# Mutating a nanobody against an archaeal SDO1/SBDS protein

The starting design is a 124-residue nanobody whose CDR3 lies across the strands of its target, an archaeal protein containing the C-terminal domain of ribosome maturation protein SDO1/SBDS.

Target: MIPLSFEPIRIAFRIPAEAYGGAGKLLRKYMDKEEWLSNGDWACIIECPPGYASSLIGKVNGITNKAEIKEL

Starting design: QVQLVESGGGLVQAGGSLRLSCAASRRADSIPETAWFRQAPGKEREFVAKIDIDSGSTTYGDSVKGRFTISRDKGKNTVYLQMDSLKPEDTAVYYCAASVFRDIGTGVSDYFYWGQGTQVTVSS

Predicted starting complex, target first:
């Protein structure tokens, strides 16, 4: 399926600290912003082509079942 | 993209009032928590107040509790900071900040989006 727009999409991830090593390596090439939240979670916003989103989300969910994921 | 634009700053006498506004360029449902921070010359940014856009739940810094009120408009695109009983120590650049997640803390690192700031000067 080809979307009406080829503009990148933005996805926010909130990742527990113990999963940062795996999730960070995976997401870094798409990274726009990242922060360590005051509660110790790692959070980032990535920008990627629309066709990549489900693969990246699936891979993060394979690393941890505690991620909060929000398409922006 | 989320863009935040502050307005309403200015010069006011001690004991006076000001109302700051923070307008978001995108729908408020993508930024569930909005906060005000301030930075006086030579100091770090300090948390002032935050609001959950949906519930209206608010949190205040100790130095402003009872004097400042954070609120939102019906459309939830604009957040306000009503500042009463102003003191010279309230003089600062006031920044609007927003997060894409709920239940975040009150630290600078908890917020991804920031406005450019609006100057508030309280003269004695």

Numbering runs sequentially along each chain, with no antibody scheme. The structures and binding changes all come from computational prediction, not from lab measurements.

CDR3 makes contact in two stretches. In the first, binder F101 rests against target A12, F13, R14 and E68. Its neighbours V100 and R102 form backbone hydrogen bonds to target K70 and R14 respectively, and V100 also leans on target L72.

In the second, binder S109 hydrogen-bonds to the backbone of target W36, and binder D110 to both the backbone and side chain of target S38. Binder F112 covers target K33, E35, A43, C44 and I45, with binder Y113 sharing K33 and I45. This design is the first baseline, and any design that beats the baseline replaces it.

## P32D, D103R, D110H and F112Y

Here is the call for these four mutations: predicted binding is sharply down. The model can no longer place the binder reliably. Binder P32 and D103 only graze the target in the baseline, so the likelier culprits are D110H, which replaces the partner of target S38, and F112Y, which adds a hydroxyl to a well-packed ring. Their effects can't be separated here.

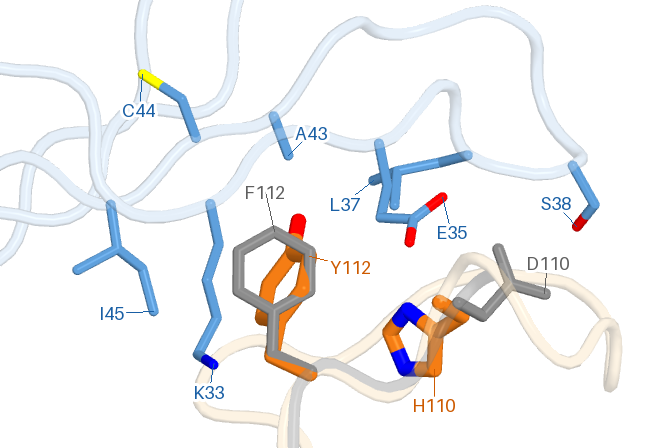
F112Y and D110H laid onto the baseline pose near target K33, E35, S38 and I45, with old side chains gray, new ones orange and target residues blue. Dashes in these pictures mark polar contacts in a single prediction; the discussion ignores those that don't recur across predictions.

## P32A and F112L

Our model suggests that P32A with F112L enhances recognition of the target. Binder L112 keeps the contacts with target K33, E35, A43 and I45, and trades C44 for E34. Binder A32 gives up proline's faint contact with target K70. Elsewhere, binder S30 gains a backbone hydrogen bond to K70, and binder Q1 meets target R10.

Leucine may fit the strand surface better, or losing proline may let CDR1 settle. Neither mutation is tested alone, and both enter the baseline.

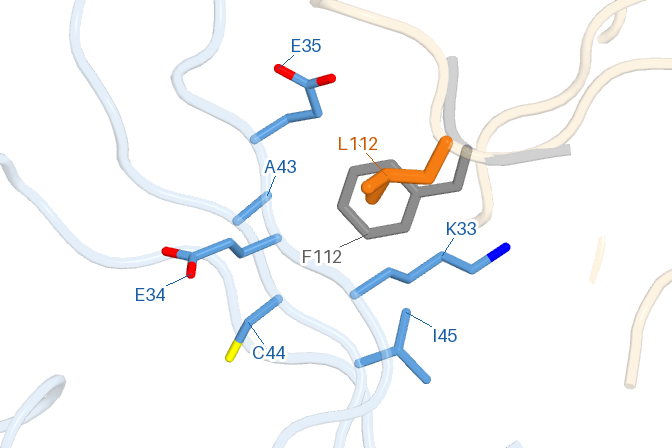
F112L beside target K33, E34, E35, A43, C44 and I45.

## D110S

D110S, compared with the baseline, is predicted to reduce affinity severely. Aspartate sits against target S38, a loop residue, and hydrogen-bonds to its backbone and side chain. With serine, no dependable pose emerges. A short hydroxyl probably can't stand in for a carboxylate with two accepting oxygens, so D110 stays.

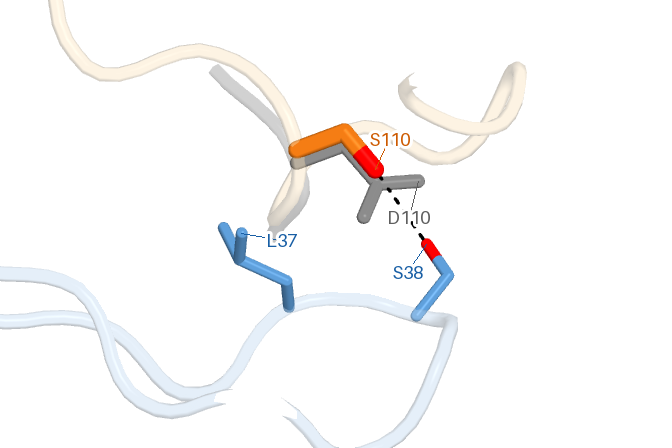
D110S beside target L37 and S38.

## S109N

In terms of predicted binding, S109N is an improvement over the baseline. Both serine and asparagine hydrogen-bond to the backbone of target W36, so the contacts don't explain the gain. The longer amide may simply reach that backbone with better geometry. N109 is carried forward.

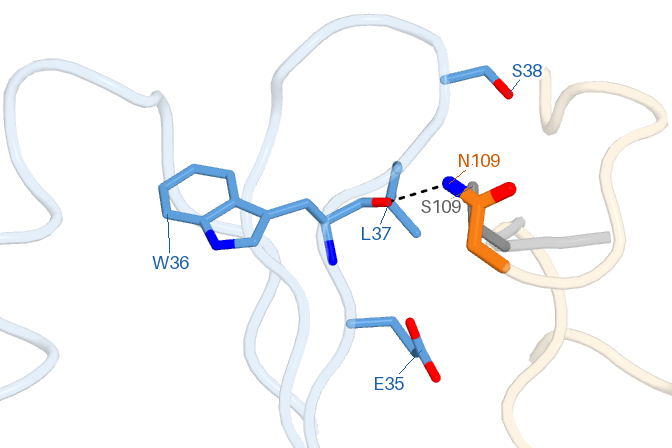
S109N beside target E35, W36, L37 and S38.

## D103Y and N109T

Introducing D103Y and N109T leaves the modelled affinity about unchanged. Binder Y103 only brushes target R14, as aspartate does. Binder T109 keeps the bond to target W36 and adds contact with E35, while binder D110 loses its packing against target S38. These small shifts may cancel, and neither mutation is kept.

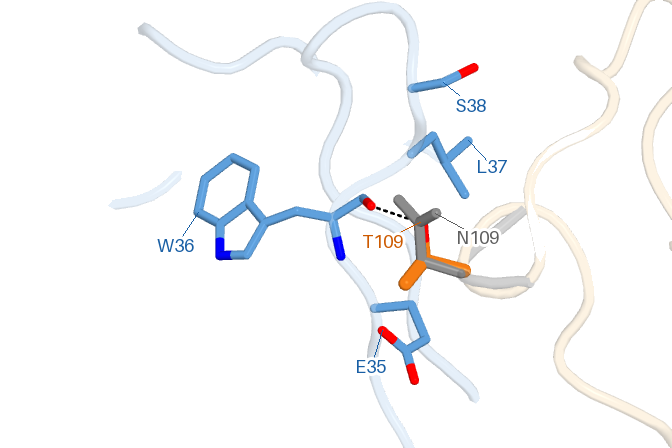
N109T beside target E35, W36, L37 and S38.

## V100A, F101V, L112P and Y113Q

Bearing these four substitutions, the nanobody is expected to bind far less strongly. Its position on the target becomes uncertain. All four original side chains provide packing, from target L72 and the R14 patch across to I45. Trimming them plausibly weakens both contact stretches at once, and proline may also distort the loop.

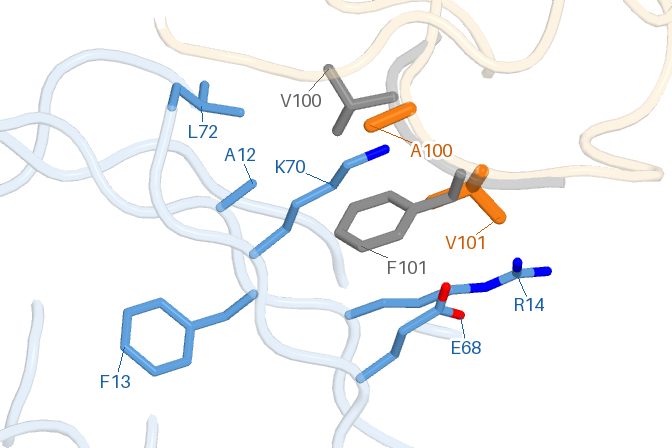
F101V and V100A laid onto the baseline pose near target A12, F13, R14, E68, K70 and L72.

## V100K

The call for V100K is that computed binding is far down. Valine lies against target L72 and makes a backbone hydrogen bond to target K70, whereas the lysine design finds no convincing pose. Lysine could in principle make the same backbone bond, so the side chain is the suspect: it puts a long, positive group beside a leucine and near another lysine.

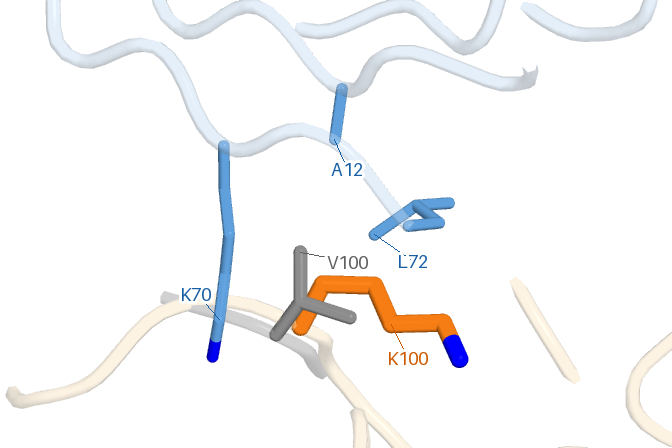
V100K beside target A12, K70 and L72.

## R102S

Our model suggests that R102S has little effect on recognition of the target. The hydrogen bond to target R14 runs through the binder's backbone, and serine keeps it. The arginine side chain therefore looks dispensable, even in the middle of the interface. With no gain, the baseline keeps R102.

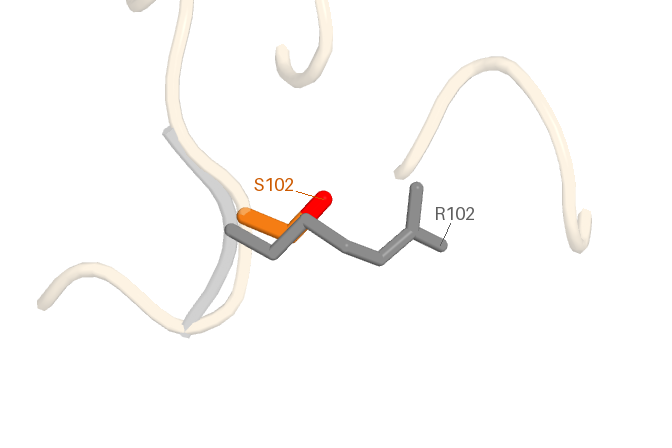
R102S, with no target residue close enough to draw.

## A32M, S99Q, R102S and Y111F

This set, compared with the baseline, is predicted to enhance affinity. Binder M32, Q99 and F111 make glancing contact with target K70, L37 and E35 respectively, where their predecessors have no steady partner. Binder S102 keeps its backbone bond to target R14.

Two unmutated binder residues also gain hydrogen bonds: R27 to the backbone of target L72, and D103, through its own backbone, to target R14. That suggests a small resettling of the loops. R102S alone is neutral and the others aren't isolated, so the credit belongs to the group. All four join the baseline.

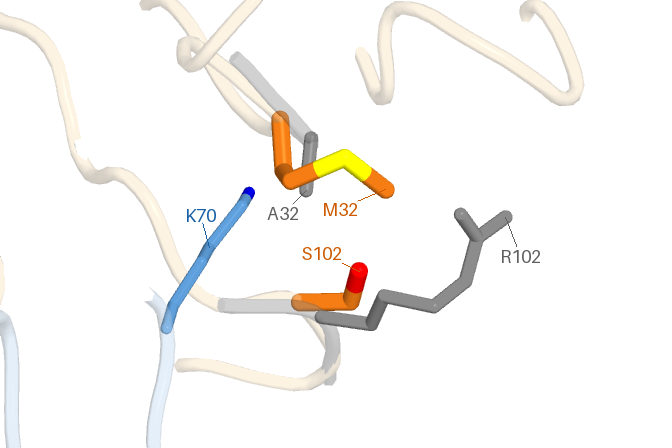
R102S and A32M, with target K70.

## V108A

In terms of modelled binding, V108A is neither a gain nor a loss. Although this position is in CDR3, neither valine nor alanine holds a lasting contact with the target, which probably explains the indifference. V108 stays.

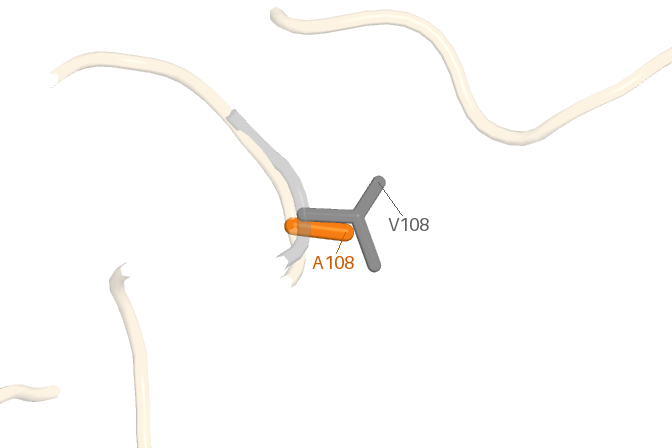
V108A, with no target residue within drawing range.

## S102P and L112R

Introducing S102P and L112R greatly decreases predicted affinity. No trustworthy pose remains, and either mutation could be responsible. Proline lacks a backbone NH and restricts the chain just where it bonds to target R14. Arginine might seem suited to target E34 and E35, but it replaces a leucine that also lies against nonpolar I45 and positive K33.

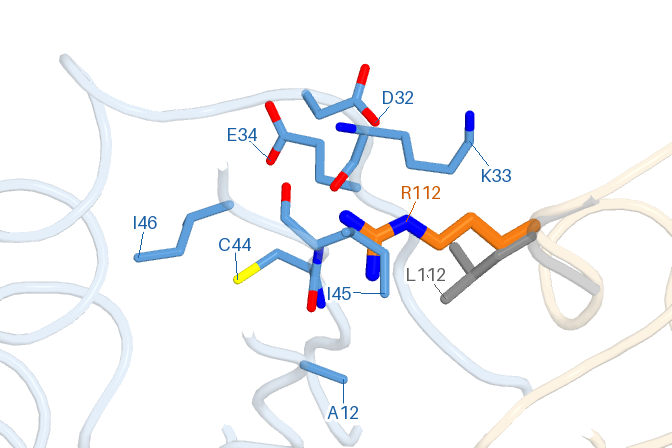
L112R laid onto the baseline pose near target K33, E34, C44 and I45.

## R27K and Y113K

Bearing R27K and Y113K, the nanobody is predicted to bind much more weakly. The model doesn't settle on a placement. In the baseline, binder R27 rests on target L72 and bonds to its backbone, which lysine may not reproduce despite having the same charge. Binder Y113 lies against target K33, where a lysine could be repelled.

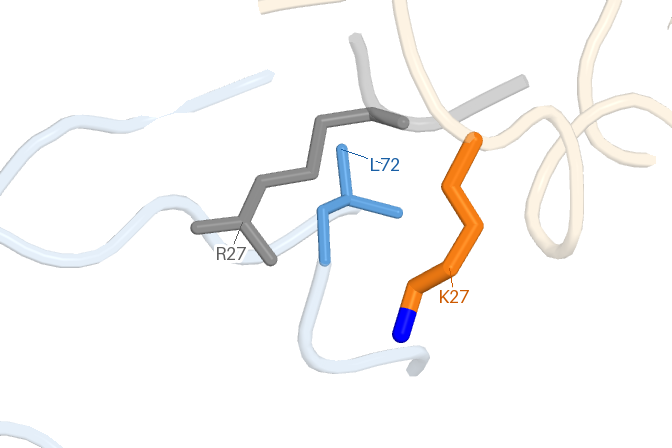
R27K laid onto the baseline pose near target L72.

## M32N, D110Y, F111Y and L112N

For this combination, the call is that predicted binding is steeply down. There is no reliable pose to inspect. Binder M32 and F111 make only light contacts, so suspicion falls on the other two. D110Y removes the carboxylate that holds target S38, and L112N puts a polar amide against target I45.

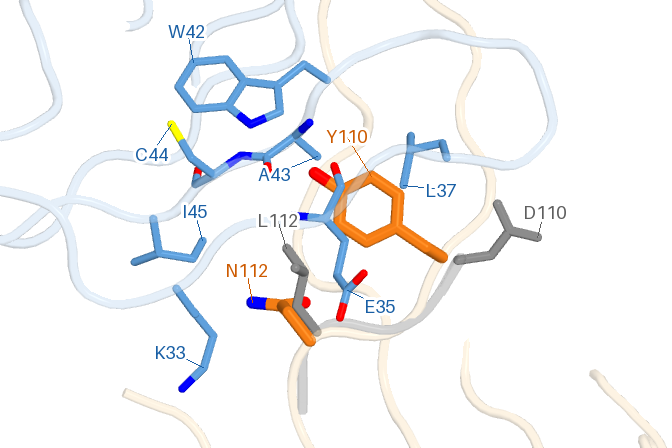
L112N and D110Y laid onto the baseline pose near target K33, E35, L37 and I45.

## V100I, F101W, D110R and F111Y

Our model suggests that these mutations strongly hinder recognition of the target. The binding arrangement is left unresolved. Three of the swaps look conservative, though extra bulk at binder positions 100 and 101 could crowd target L72 and the R14 patch. D110R alone might account for the drop, given D110S, so this says little about whether isoleucine or tryptophan is tolerated.

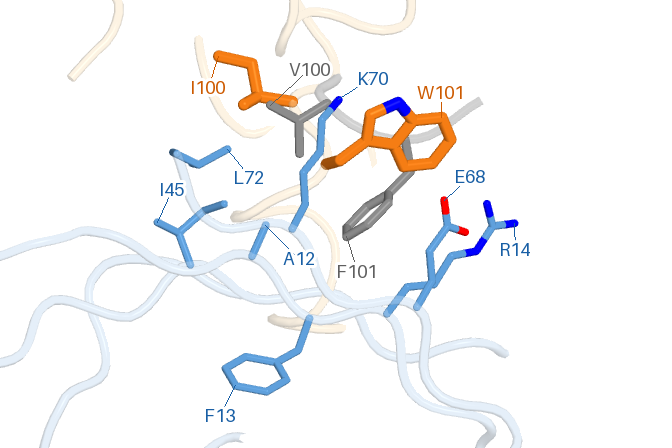
F101W and V100I laid onto the baseline pose near target A12, F13, R14, E68, K70 and L72.

## I53L

I53L, compared with the baseline, is predicted to preserve affinity. This CDR2 position has no consistent contact with the target as either isomer, so moving the branch point presumably changes little at the interface. The baseline retains I53.

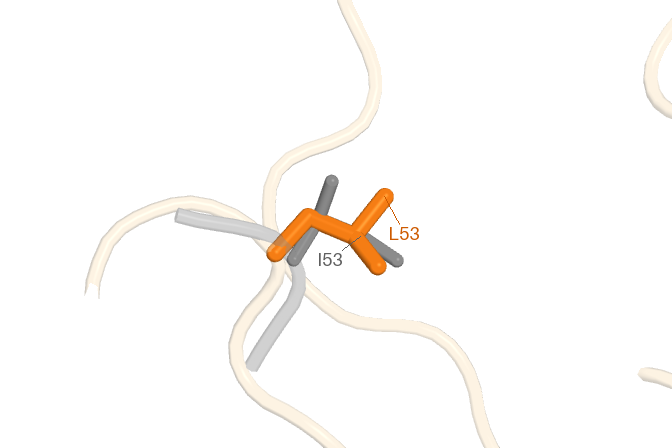
I53L, with no target residue near enough to show.

## S57D

In terms of computed binding, S57D is roughly level with the baseline. It adds a negative charge to CDR2, but neither serine nor aspartate engages the target, so the charge appears to have no partner. The mutation is not adopted.

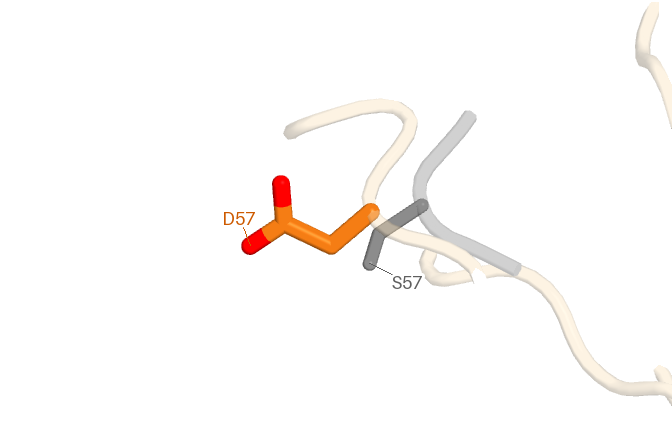
S57D, with no target residue close enough to draw.

## F101L

Introducing F101L causes a large decrease in expected affinity. Phenylalanine spans target A12, F13, R14 and E68, and with leucine the model loses confidence in the pose. Hydrophobicity alone seems insufficient here, and the patch probably needs the broad, flat ring. The same swap at binder position 112 is part of an improvement, so judge a substitution by its surroundings.

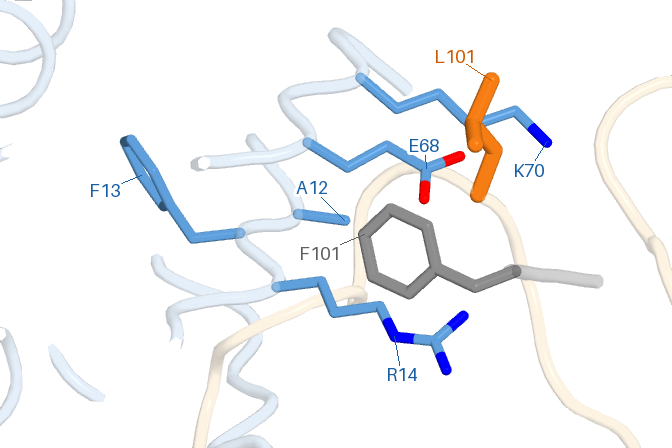
F101L laid onto the baseline pose near target A12, F13, R14, E68 and K70.

## R27E, Q99P, L112I and Y113N

Bearing these substitutions, the nanobody binds far less strongly in the model. It still has a pose, with a much thinner interface. Binder E27, P99 and N113 lose their predecessors' contacts with target L72, L37 and K33 respectively. Binder I112 keeps target I45 but no longer reaches K33, E34 or E35.

The loss spreads to unmutated positions, as hydrogen bonds from binder S30, D103 and N109 to target K70, R14 and W36 disappear. The loops have probably shifted, though no single mutation can be blamed.

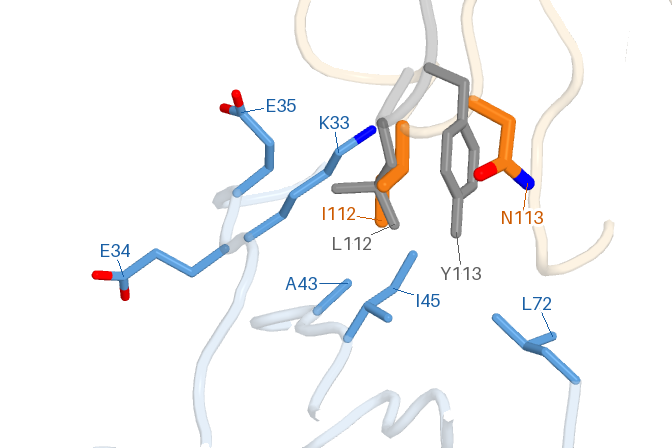
L112I and Y113N beside target K33, E34, E35, A43, I45 and L72.

## S30D, Q99Y, D103A and Y113W

The call for these four is that modelled binding is heavily down. The binder has no well-defined placement. Binder S30 and D103 bond to target K70 and R14 through their backbones, so mutations there may act through loop shape. The larger Y99 and W113 could also crowd target L37 and K33. The contacts can't distinguish these explanations, and the baseline stands.

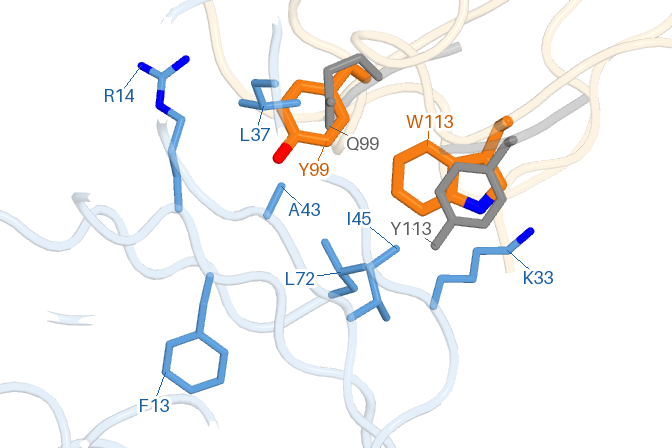
Y113W and Q99Y beside target K33, L37, A43, I45 and L72.

## The resulting design

The best design is the one made by adding A32M, S99Q, R102S and Y111F. Relative to the start it carries P32M, S99Q, R102S, S109N, Y111F and F112L. Its predicted binding is far better, and its interface is modelled with confidence.

Final sequence: QVQLVESGGGLVQAGGSLRLSCAASRRADSIMETAWFRQAPGKEREFVAKIDIDSGSTTYGDSVKGRFTISRDKGKNTVYLQMDSLKPEDTAVYYCAAQVFSDIGTGVNDFLYWGQGTQVTVSS

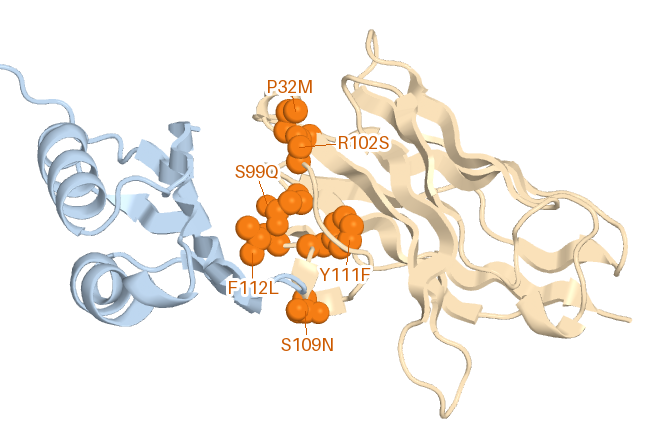
The whole final complex, with the target pale blue, the binder pale orange and side chains that differ from the start as orange spheres.

## What this target wants from a binder

The predictions favor a CDR3 that combines nonpolar packing on the target's strands with hydrogen bonds, many involving backbone. Single mutations give the clearest evidence at three binder positions. Keep compact, nonpolar V100 against target L72, aromatic F101 over target A12, F13, R14 and E68, and the D110 carboxylate at target S38.

At binder position 109, asparagine is favored over serine for bonding to target W36, and threonine also makes that bond. Combined mutations support, less directly, leucine at 112 across target K33, E34, E35 and I45, tyrosine at 113 beside target K33, and arginine at 27 beside target L72. Binder positions 30, 102 and 103 contribute backbone bonds, so their conformation probably matters more than their side chains. The swaps tried at 53, 57 and 108 make little predicted difference.

Avoid lysine at binder position 100, a smaller aliphatic residue at 101, and replacing D110. Be wary, too, of prolines in the contacting parts of CDR3, polar or charged residues at 112, and substitutions at 113, all of which appear only in combinations predicted to bind much worse.